# Nanobody mutants against a DUF5340 domain-containing protein

Target, a DUF5340 domain-containing protein from Acaryochloridaceae: MGIVPLPSHVHYKVLLQILERQTLPSLNPMSGEYAQAQQVVVSLRKALAHQKNLEDQCHRLERRVEHRWFLNDAPTPEQPN

Starting nanobody (numbered sequentially, like the target): QVQLVESGGGLVQAGGSLRLSCAASGYTSGIYYMGWYRQAPGKERELVAGISLGTGIIYYADSVKGRFTISRDNAKNTVYLQMNSLKPEDTAVYYCAADDWDVLSEDYWGQGTQVTVSS

The two are predicted to dock like this:
């Protein structure tokens, strides 16, 4: 009730590191794939910024944020609703 | 510990220009990304521009493409944001941020510099 679970900032940063250090260097800078990969980077940076804003809002409402690495105890989706 | 200091903000008329600077100091050897963000009163902080310091790869938010340019100096621990064709909607506090790959859990932010664009 007082805890808001959110992904770790490290998850975003690992994705960004892969894209910037491995994906983009593997692509031709003049290619459409390169431009699309840059848009993925921009989108992830925007998403992280939005999450940080959500965390600030939670703090102002005196709600604790808890950063999660895994989905512990998540229900197995074996039975559709 | 890394410290980021922004400068160059001020009051400018619409259509004008400003150049922001962000200097990083301290243990800066692990910094791999520096970016500019902005926050207007009553709005959420948004990404403006970023640069990967190792690769030199640059990206911009759609709202500033063609008007703003991010660059770095030869020392690679200072980045600039050249803001041209400024609009009143660019009015915000502009923050510099950095990521360090030796300490991925750390977010480094500057204190912010005010940019005000009058019509």
């Amino acid at each position: 009730m007082g805890i808001v679970p959110l992904p770790s900032h490290v998850h975003y940063k690992v994705l960004l590191q892969i894209l910037e250090r491995q994906t983009l260097p593997s692509l031709n800078p003049m290619s459409g794939e390169y431009a699309q990969a840059q848009q993925v980077v921009v989108s992830l940076r925007k998403a992280l910024a939005h999450q940080k804003n959500l965390e600030d809002q939670c703090h102002r409402l005196e709600r604790r944020v808890e950063h999660r690495w895994f989905l512990n105890d998540a229900p197995t989706p074996e039975q559709p609703n | 510990q890394v410290q980021l200091v922004e400068s160059g903000g001020g009051l400018v008329q619409a259509g004008g220009s400003l150049r922001l600077s962000c200097a990083a100091s301290g243990y800066t050897s692990g910094i791999y990304y520096m970016g500019w963000y902005r926050q207007a009163p009553g709005k959420e902080r948004e990404l403006v521009a970023g640069i990967s310091l190792g690769t030199g790869i640059i990206y911009y938010a759609d709202s500033v493409k063609g008007r703003f340019t991010i660059s770095r100096d030869n020392a690679k621990n200072t980045v600039y944001l050249q803001m041209n064709s400024l609009k009143p909607e660019d009015t915000a506090v502009y923050y510099c941020a950095a990521d360090d790959w030796d300490v991925l859990s750390e977010d480094y932010w500057g204190q912010g510099t005010q940019v005000t664009v009058s019509s």

All structures and binding effects described here were computed, and none was measured.

## The CDR3 and CDR2 loops

The E106W mutant in CDR3 came out level with the starting design in the prediction. Binder Glu106 had hydrogen-bonded to target Lys13 through the backbone, and tryptophan kept that bond, suggesting that the side chain mattered little. Binder Thr55 gained a hydrogen bond to target Glu20, but the mutation was not kept.

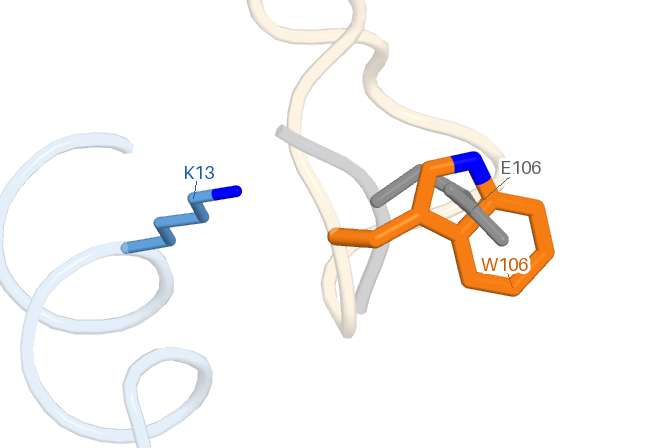
E106W beside target Lys13, with the old side chain gray, the new one orange and target residues blue. Throughout, dashed lines are the polar contacts of just the one model drawn; the text follows the consensus of the predictions, so the two can differ.

I58M/W101Q was expected to be a stronger binder than the starting design and became the current lead. In CDR3, Trp101 had rested against target Gln17 and Arg21, whereas glutamine formed a backbone hydrogen bond with Gln17 and also bonded to Arg21. Neither residue at CDR2 position 58 made steady target contact. A polar residue plausibly suited this polar patch, though the mutations were not separated.

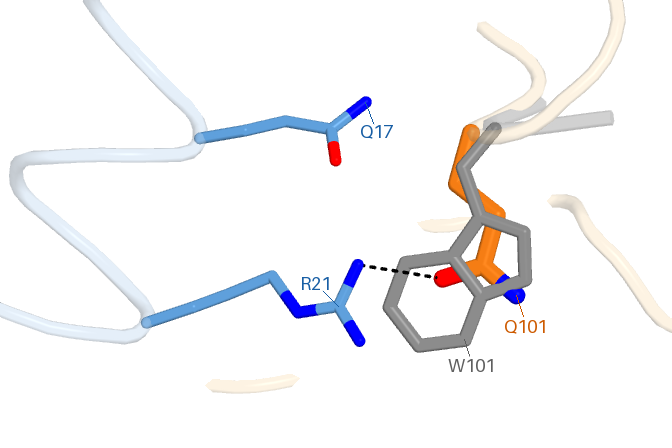
W101Q with target Gln17 and Arg21.

S52N in CDR2 left predicted binding about the same, and the lead stood. Asparagine, another small polar residue, preserved the hydrogen bond from binder Ser52 to target Glu20.

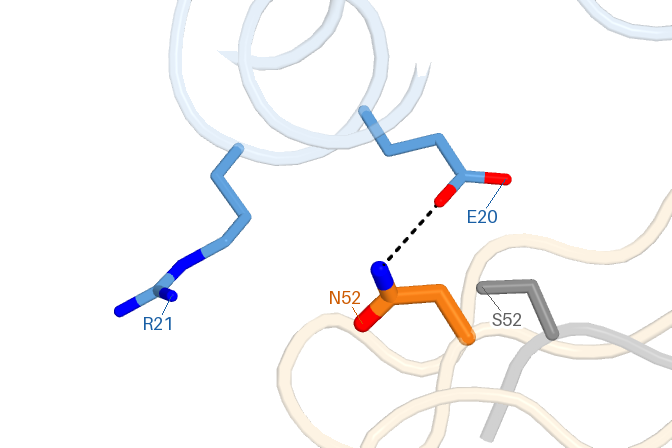
S52N with target Glu20 and Arg21.

Q101S/L104Y, both in CDR3, roughly tied with the current lead in the prediction and was set aside. Ser101 kept the backbone bond to target Gln17 but lost the bond to Arg21. Like leucine, Tyr104 lay against target Val10, and it also reached Trp69 while giving up a backbone bond to Lys13. Gains and losses may have cancelled.

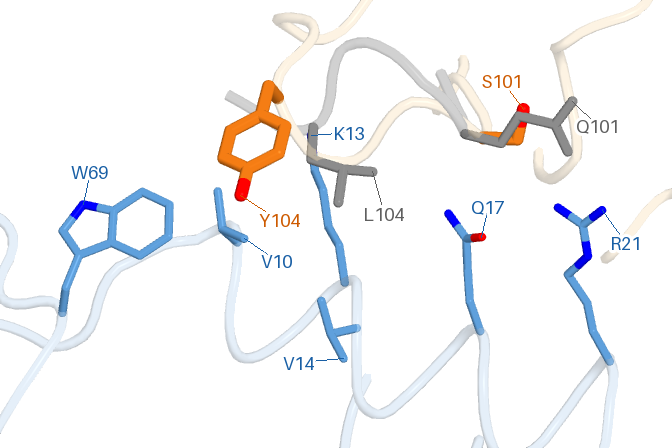
Q101S/L104Y with target Val10, Lys13, Val14, Gln17, Arg21 and Trp69.

D99E/L104F, also in CDR3, came out far ahead in the prediction and became the current lead. Glu99 still leaned on target Lys13 and formed a salt bridge with target Arg45, but lost aspartate's bridge to Lys13. Phe104 traded leucine's backbone bond to Lys13 for contact with target Trp69, while staying against Val10. Elsewhere, binder Tyr32 gained a hydrogen bond to target Glu20, and framework Glu44 met target Arg60. An aromatic ring suits the nonpolar Val10 and Trp69, but tyrosine had reached both without a net gain, so phenylalanine could not be credited alone.

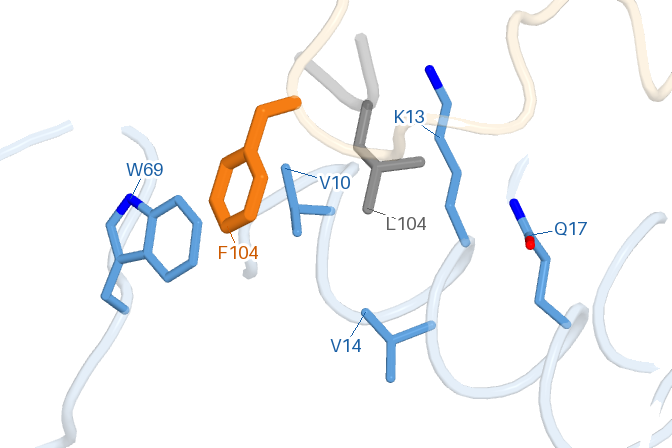
L104F with target Val10, Lys13, Val14, Gln17 and Trp69.

## Around the target's Glu20 and Arg45

Y32H/E99L was predicted to destabilize the complex severely and was dropped. In the lead, Tyr32 of CDR1 lay across target Gln17, Glu20 and Arg21 and hydrogen-bonded to Glu20, while Glu99 paired with target Arg45. Histidine has less reach and leucine has no charge, but the mutant could not be placed reliably on the target, so its contacts were unknown.

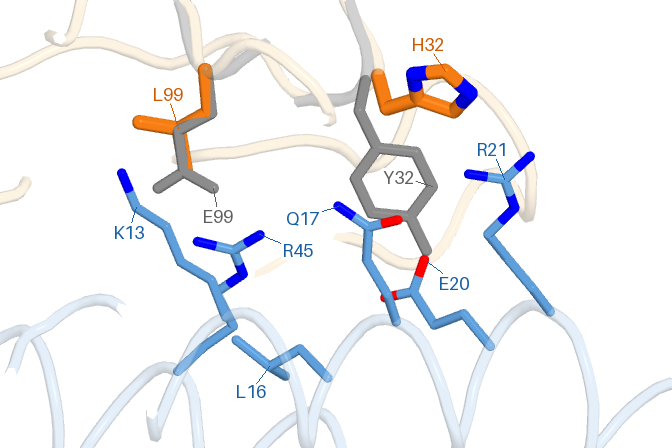
Y32H/E99L laid onto the earlier design's pose, with target Lys13, Leu16, Gln17, Glu20, Arg21 and Arg45.

Y32K/T55D fell far behind the current lead in the prediction. Lys32 made none of tyrosine's steady contacts. In CDR2, Thr55 had touched and hydrogen-bonded to target Glu20, and aspartate instead put a negative charge beside it, probably causing repulsion. Other contacts went too, including the bonds from binder Tyr37 to target Lys52 and from binder Gln101 to target Arg21.

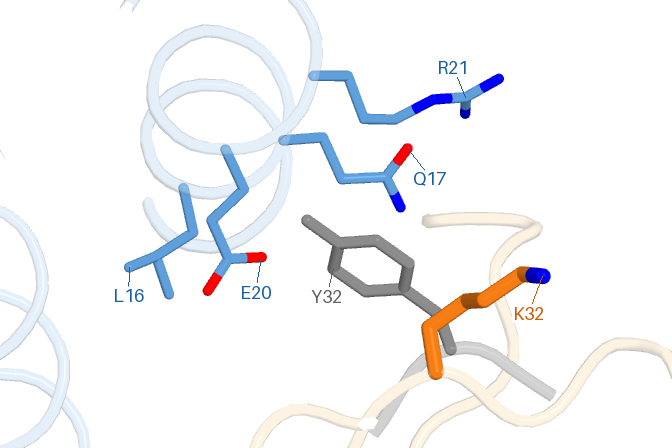
Y32K with target Leu16, Gln17, Glu20 and Arg21.

S52V/E99W was expected to be a much weaker binder. Val52 touched target Glu20 but could not hydrogen-bond to it as serine had. Trp99 spread over target Lys13, Leu16, Arg45 and Leu48 at the cost of the salt bridge, and neighboring contacts rearranged. The added nonpolar surface apparently did not make up for the lost polar pairings.

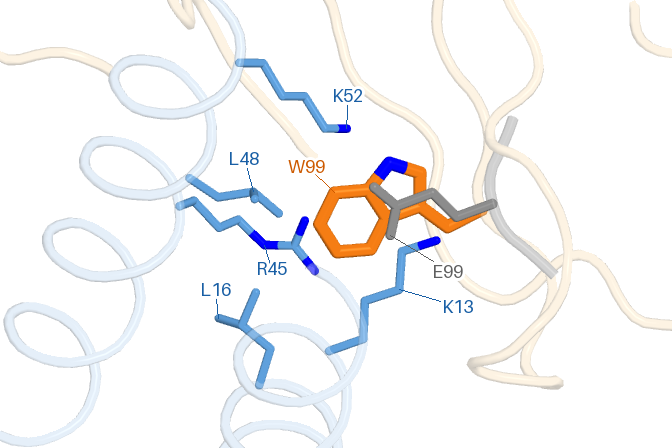
E99W with target Lys13, Leu16, Arg45, Leu48 and Lys52.

## The target's basic and nonpolar patches

For Y59R/V103T, the prediction was a steep drop from the current lead. Tyr59 of CDR2 had rested on target Arg45 and Lys46, and Val103 of CDR3 on target Val10, Lys13 and Val14. The mutations added positive charge at a basic patch and a hydroxyl at a largely nonpolar one. No dependable binding arrangement emerged to show what either did.

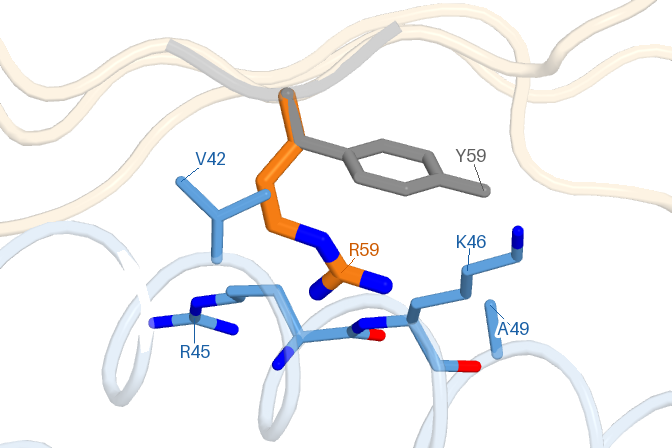
Y59R laid onto the earlier design's pose, with target Val42, Arg45, Lys46 and Ala49.

Y59R alone also came out behind in the prediction, though less severely. Arginine still lay against target Arg45 and Lys46, but the salt bridge from binder Asp62 to Lys46 disappeared. Positive charge was probably unwelcome there, and the milder loss suggested that V103T had added to the double mutant's trouble.

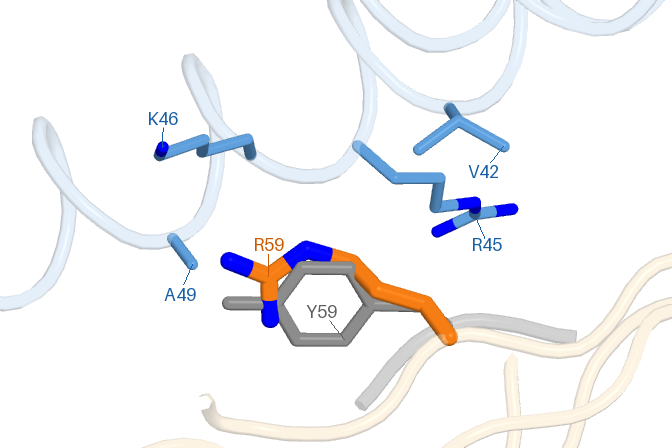
Y59R with target Val42, Arg45, Lys46 and Ala49.

Y32R/V103A was predicted to destabilize the complex. Of tyrosine's partners, Arg32 retained only target Arg21, placing like charges together. The smaller Ala103 kept target Lys13 but no longer reached Val10 or Val14. Binder Asp62 again lost its bridge to target Lys46. Either mutation could have contributed.

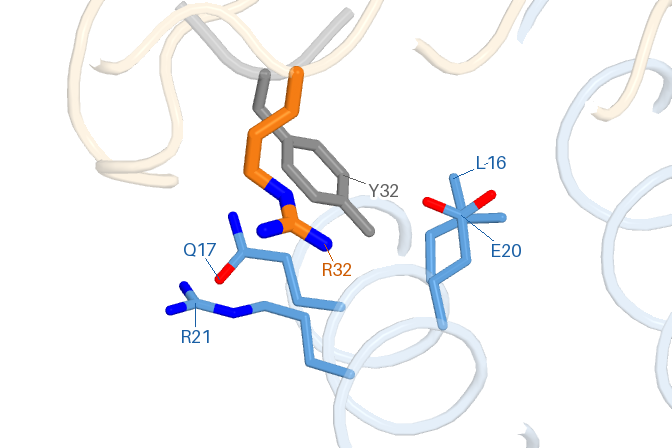
Y32R with target Leu16, Gln17, Glu20 and Arg21.

V103G on its own was expected to bind far more weakly than the current lead. With no side chain, glycine only grazed target Val10 and Lys13 and left Val14 untouched. A new salt bridge from framework Arg45 to target Asp56 did not compensate. Valine's nonpolar bulk seemed important, although glycine may also have loosened the loop.

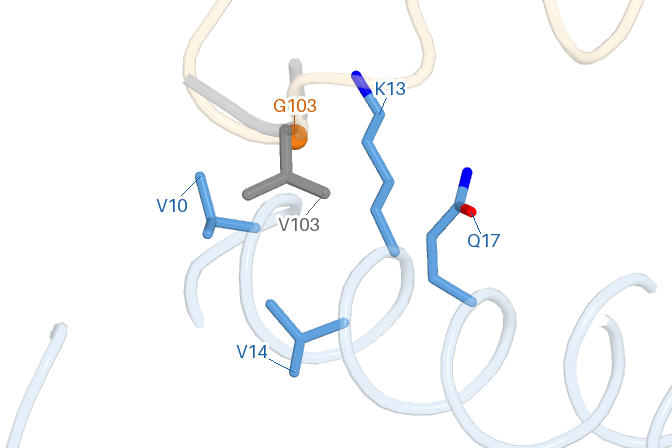
V103G with target Val10, Lys13, Val14 and Gln17.

The prediction put Y32S/S105N far behind. Ser32 merely brushed target Gln17, losing tyrosine's hold on Glu20 and Arg21. In CDR3, position 105 swapped a faint contact with target Lys13 for one with Val10. Binder Phe104 picked up target Lys13 and Val14, while binder Val103 lost Val10 and Lys13, suggesting that the loop had shifted.

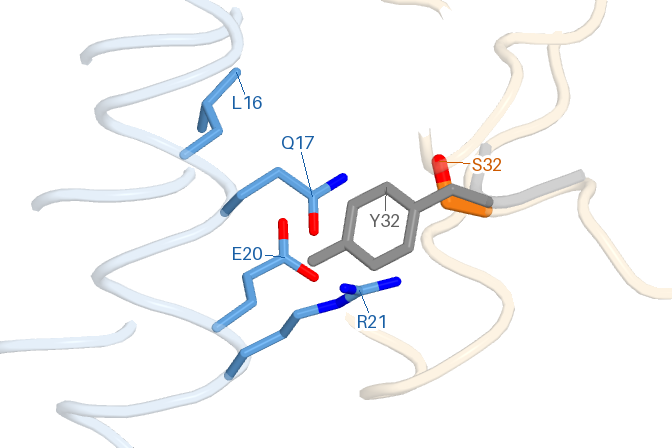
Y32S with target Leu16, Gln17, Glu20 and Arg21.

## CDR2 and neighboring polar contacts

S52G was expected to be a weaker binder than the current lead. Removing the serine side chain removed its hydrogen bond to target Glu20, and binder Glu44 also lost contact with target Asp56. Since asparagine had been tolerated, a small hydrogen-bond donor appeared to be what this position needed.

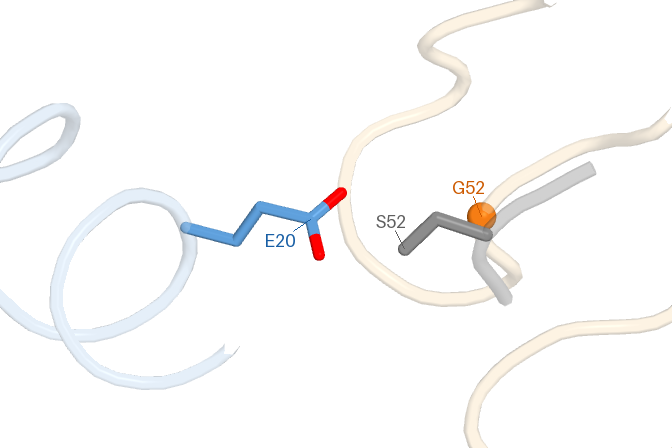
S52G with target Glu20.

Q101H made no real difference to predicted stability and was not adopted. Histidine retained the backbone bond to target Gln17 and lost the bond to Arg21, as serine had. The Arg21 bond therefore looked dispensable.

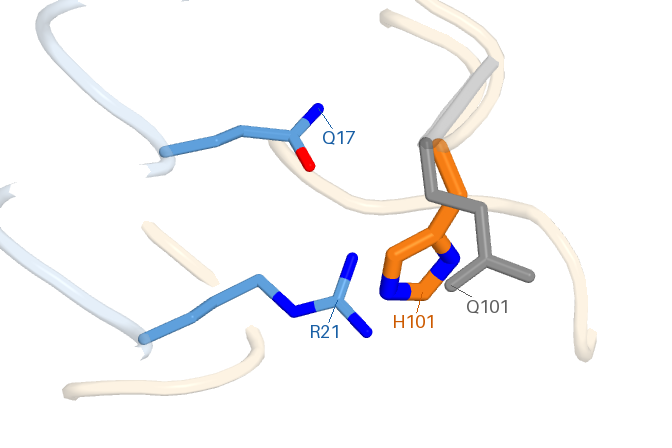
Q101H with target Gln17 and Arg21.

Y59V was predicted to stabilize the complex and became the current lead. Valine kept tyrosine's contacts with target Arg45 and Lys46 and added Val42. Framework Arg45 gained a backbone bond to target Asn53, while binder Tyr37 lost its bond to target Lys52. A compact, uncharged side chain may have fitted this spot better than either tyrosine or arginine.

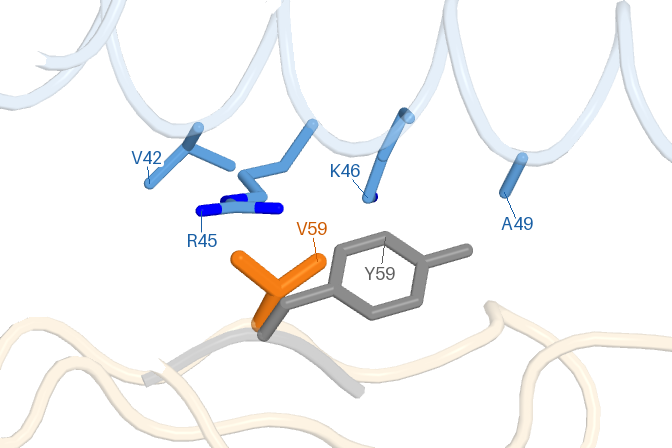
Y59V with target Val42, Arg45, Lys46 and Ala49.

Y32H/S52L trailed the new lead by a wide margin in the prediction. His32 touched only target Gln17, and Leu52 rested on target Glu20 without bonding to it. Both positions had thus stopped donating hydrogen bonds to that carboxylate, a likely reason for the loss.

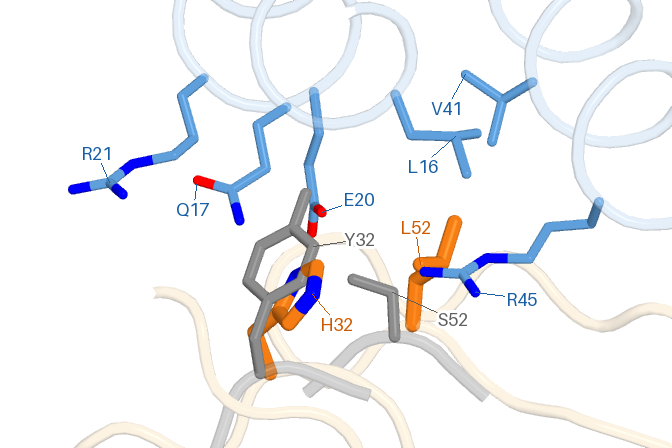
Y32H/S52L with target Leu16, Gln17, Glu20, Arg21, Val41 and Arg45.

S52R/D107Q was predicted to destabilize the complex greatly. Arg52 formed a salt bridge with target Glu20 but sat near the like-charged Arg21, and binder Tyr32 and Thr55 each lost contact or bonding with Glu20. In CDR3, Gln107 replaced aspartate's salt bridges to target Lys13 and Lys52 with a hydrogen bond to Lys52. Crowding, charge repulsion and the lost bridges could all have played a part.

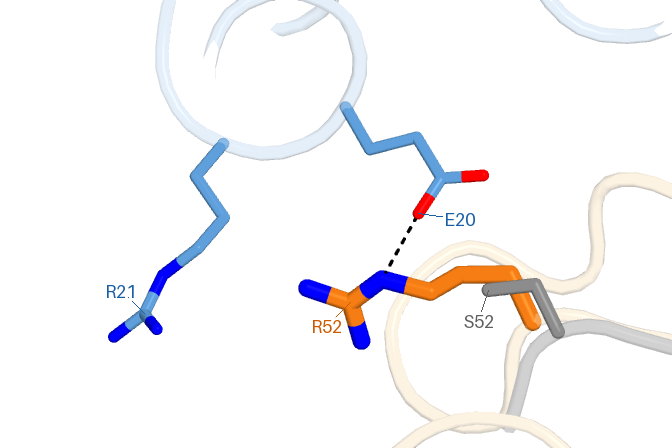
S52R with target Glu20 and Arg21.

T55P came out behind in the prediction, leaving the lead unchanged. Proline still touched target Glu20 but lost threonine's hydrogen bond. As with aspartate at this position, the missing donor was a plausible cause, though proline also restricts the backbone.

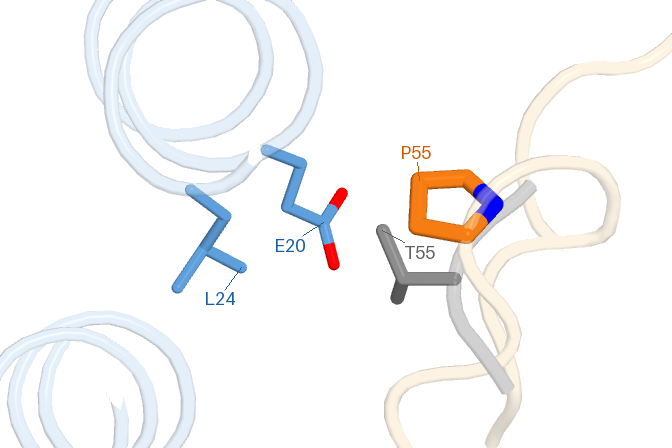
T55P with target Glu20 and Leu24.

## The resulting interface

The best design carried I58M/Y59V/D99E/W101Q/L104F. It was expected to be a far stronger binder than the starting nanobody, and its interface was modelled with confidence.

Final sequence: QVQLVESGGGLVQAGGSLRLSCAASGYTSGIYYMGWYRQAPGKERELVAGISLGTGIMVYADSVKGRFTISRDNAKNTVYLQMNSLKPEDTAVYYCAAEDQDVFSEDYWGQGTQVTVSS

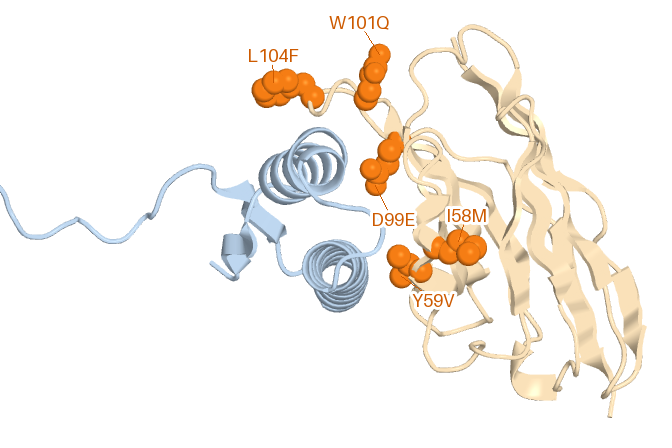
The final complex, with the target pale blue, the binder pale orange and side chains that differ from the start as orange spheres.

The predictions favored surrounding target Glu20 with neutral hydrogen-bond donors: binder Tyr32, Thr55 and a serine or asparagine at 52. Every mutant that replaced Tyr32 fell behind, although each carried a second mutation. They also favored nonpolar side chains near target Val10, with Val103 reaching Val14 and Phe104 reaching Trp69, and a compact valine at binder position 59 against target Val42.

Acidic binder residues matched the target's positive charges, with Glu99 at Arg45, Asp107 at Lys13 and Lys52, Asp62 at Lys46 and Glu44 at Arg60. Of these, only 99 and 107 were mutated, always alongside another change. Binder position 106 tolerated tryptophan and 101 tolerated other polar residues, probably because their backbone bonds survived.

The predictions argued against shrinking binder Val103, removing donors from target Glu20 or placing an acid beside it, neutralizing binder positions 99 or 107, and bringing positive charge near target Arg21, Arg45 or Lys46.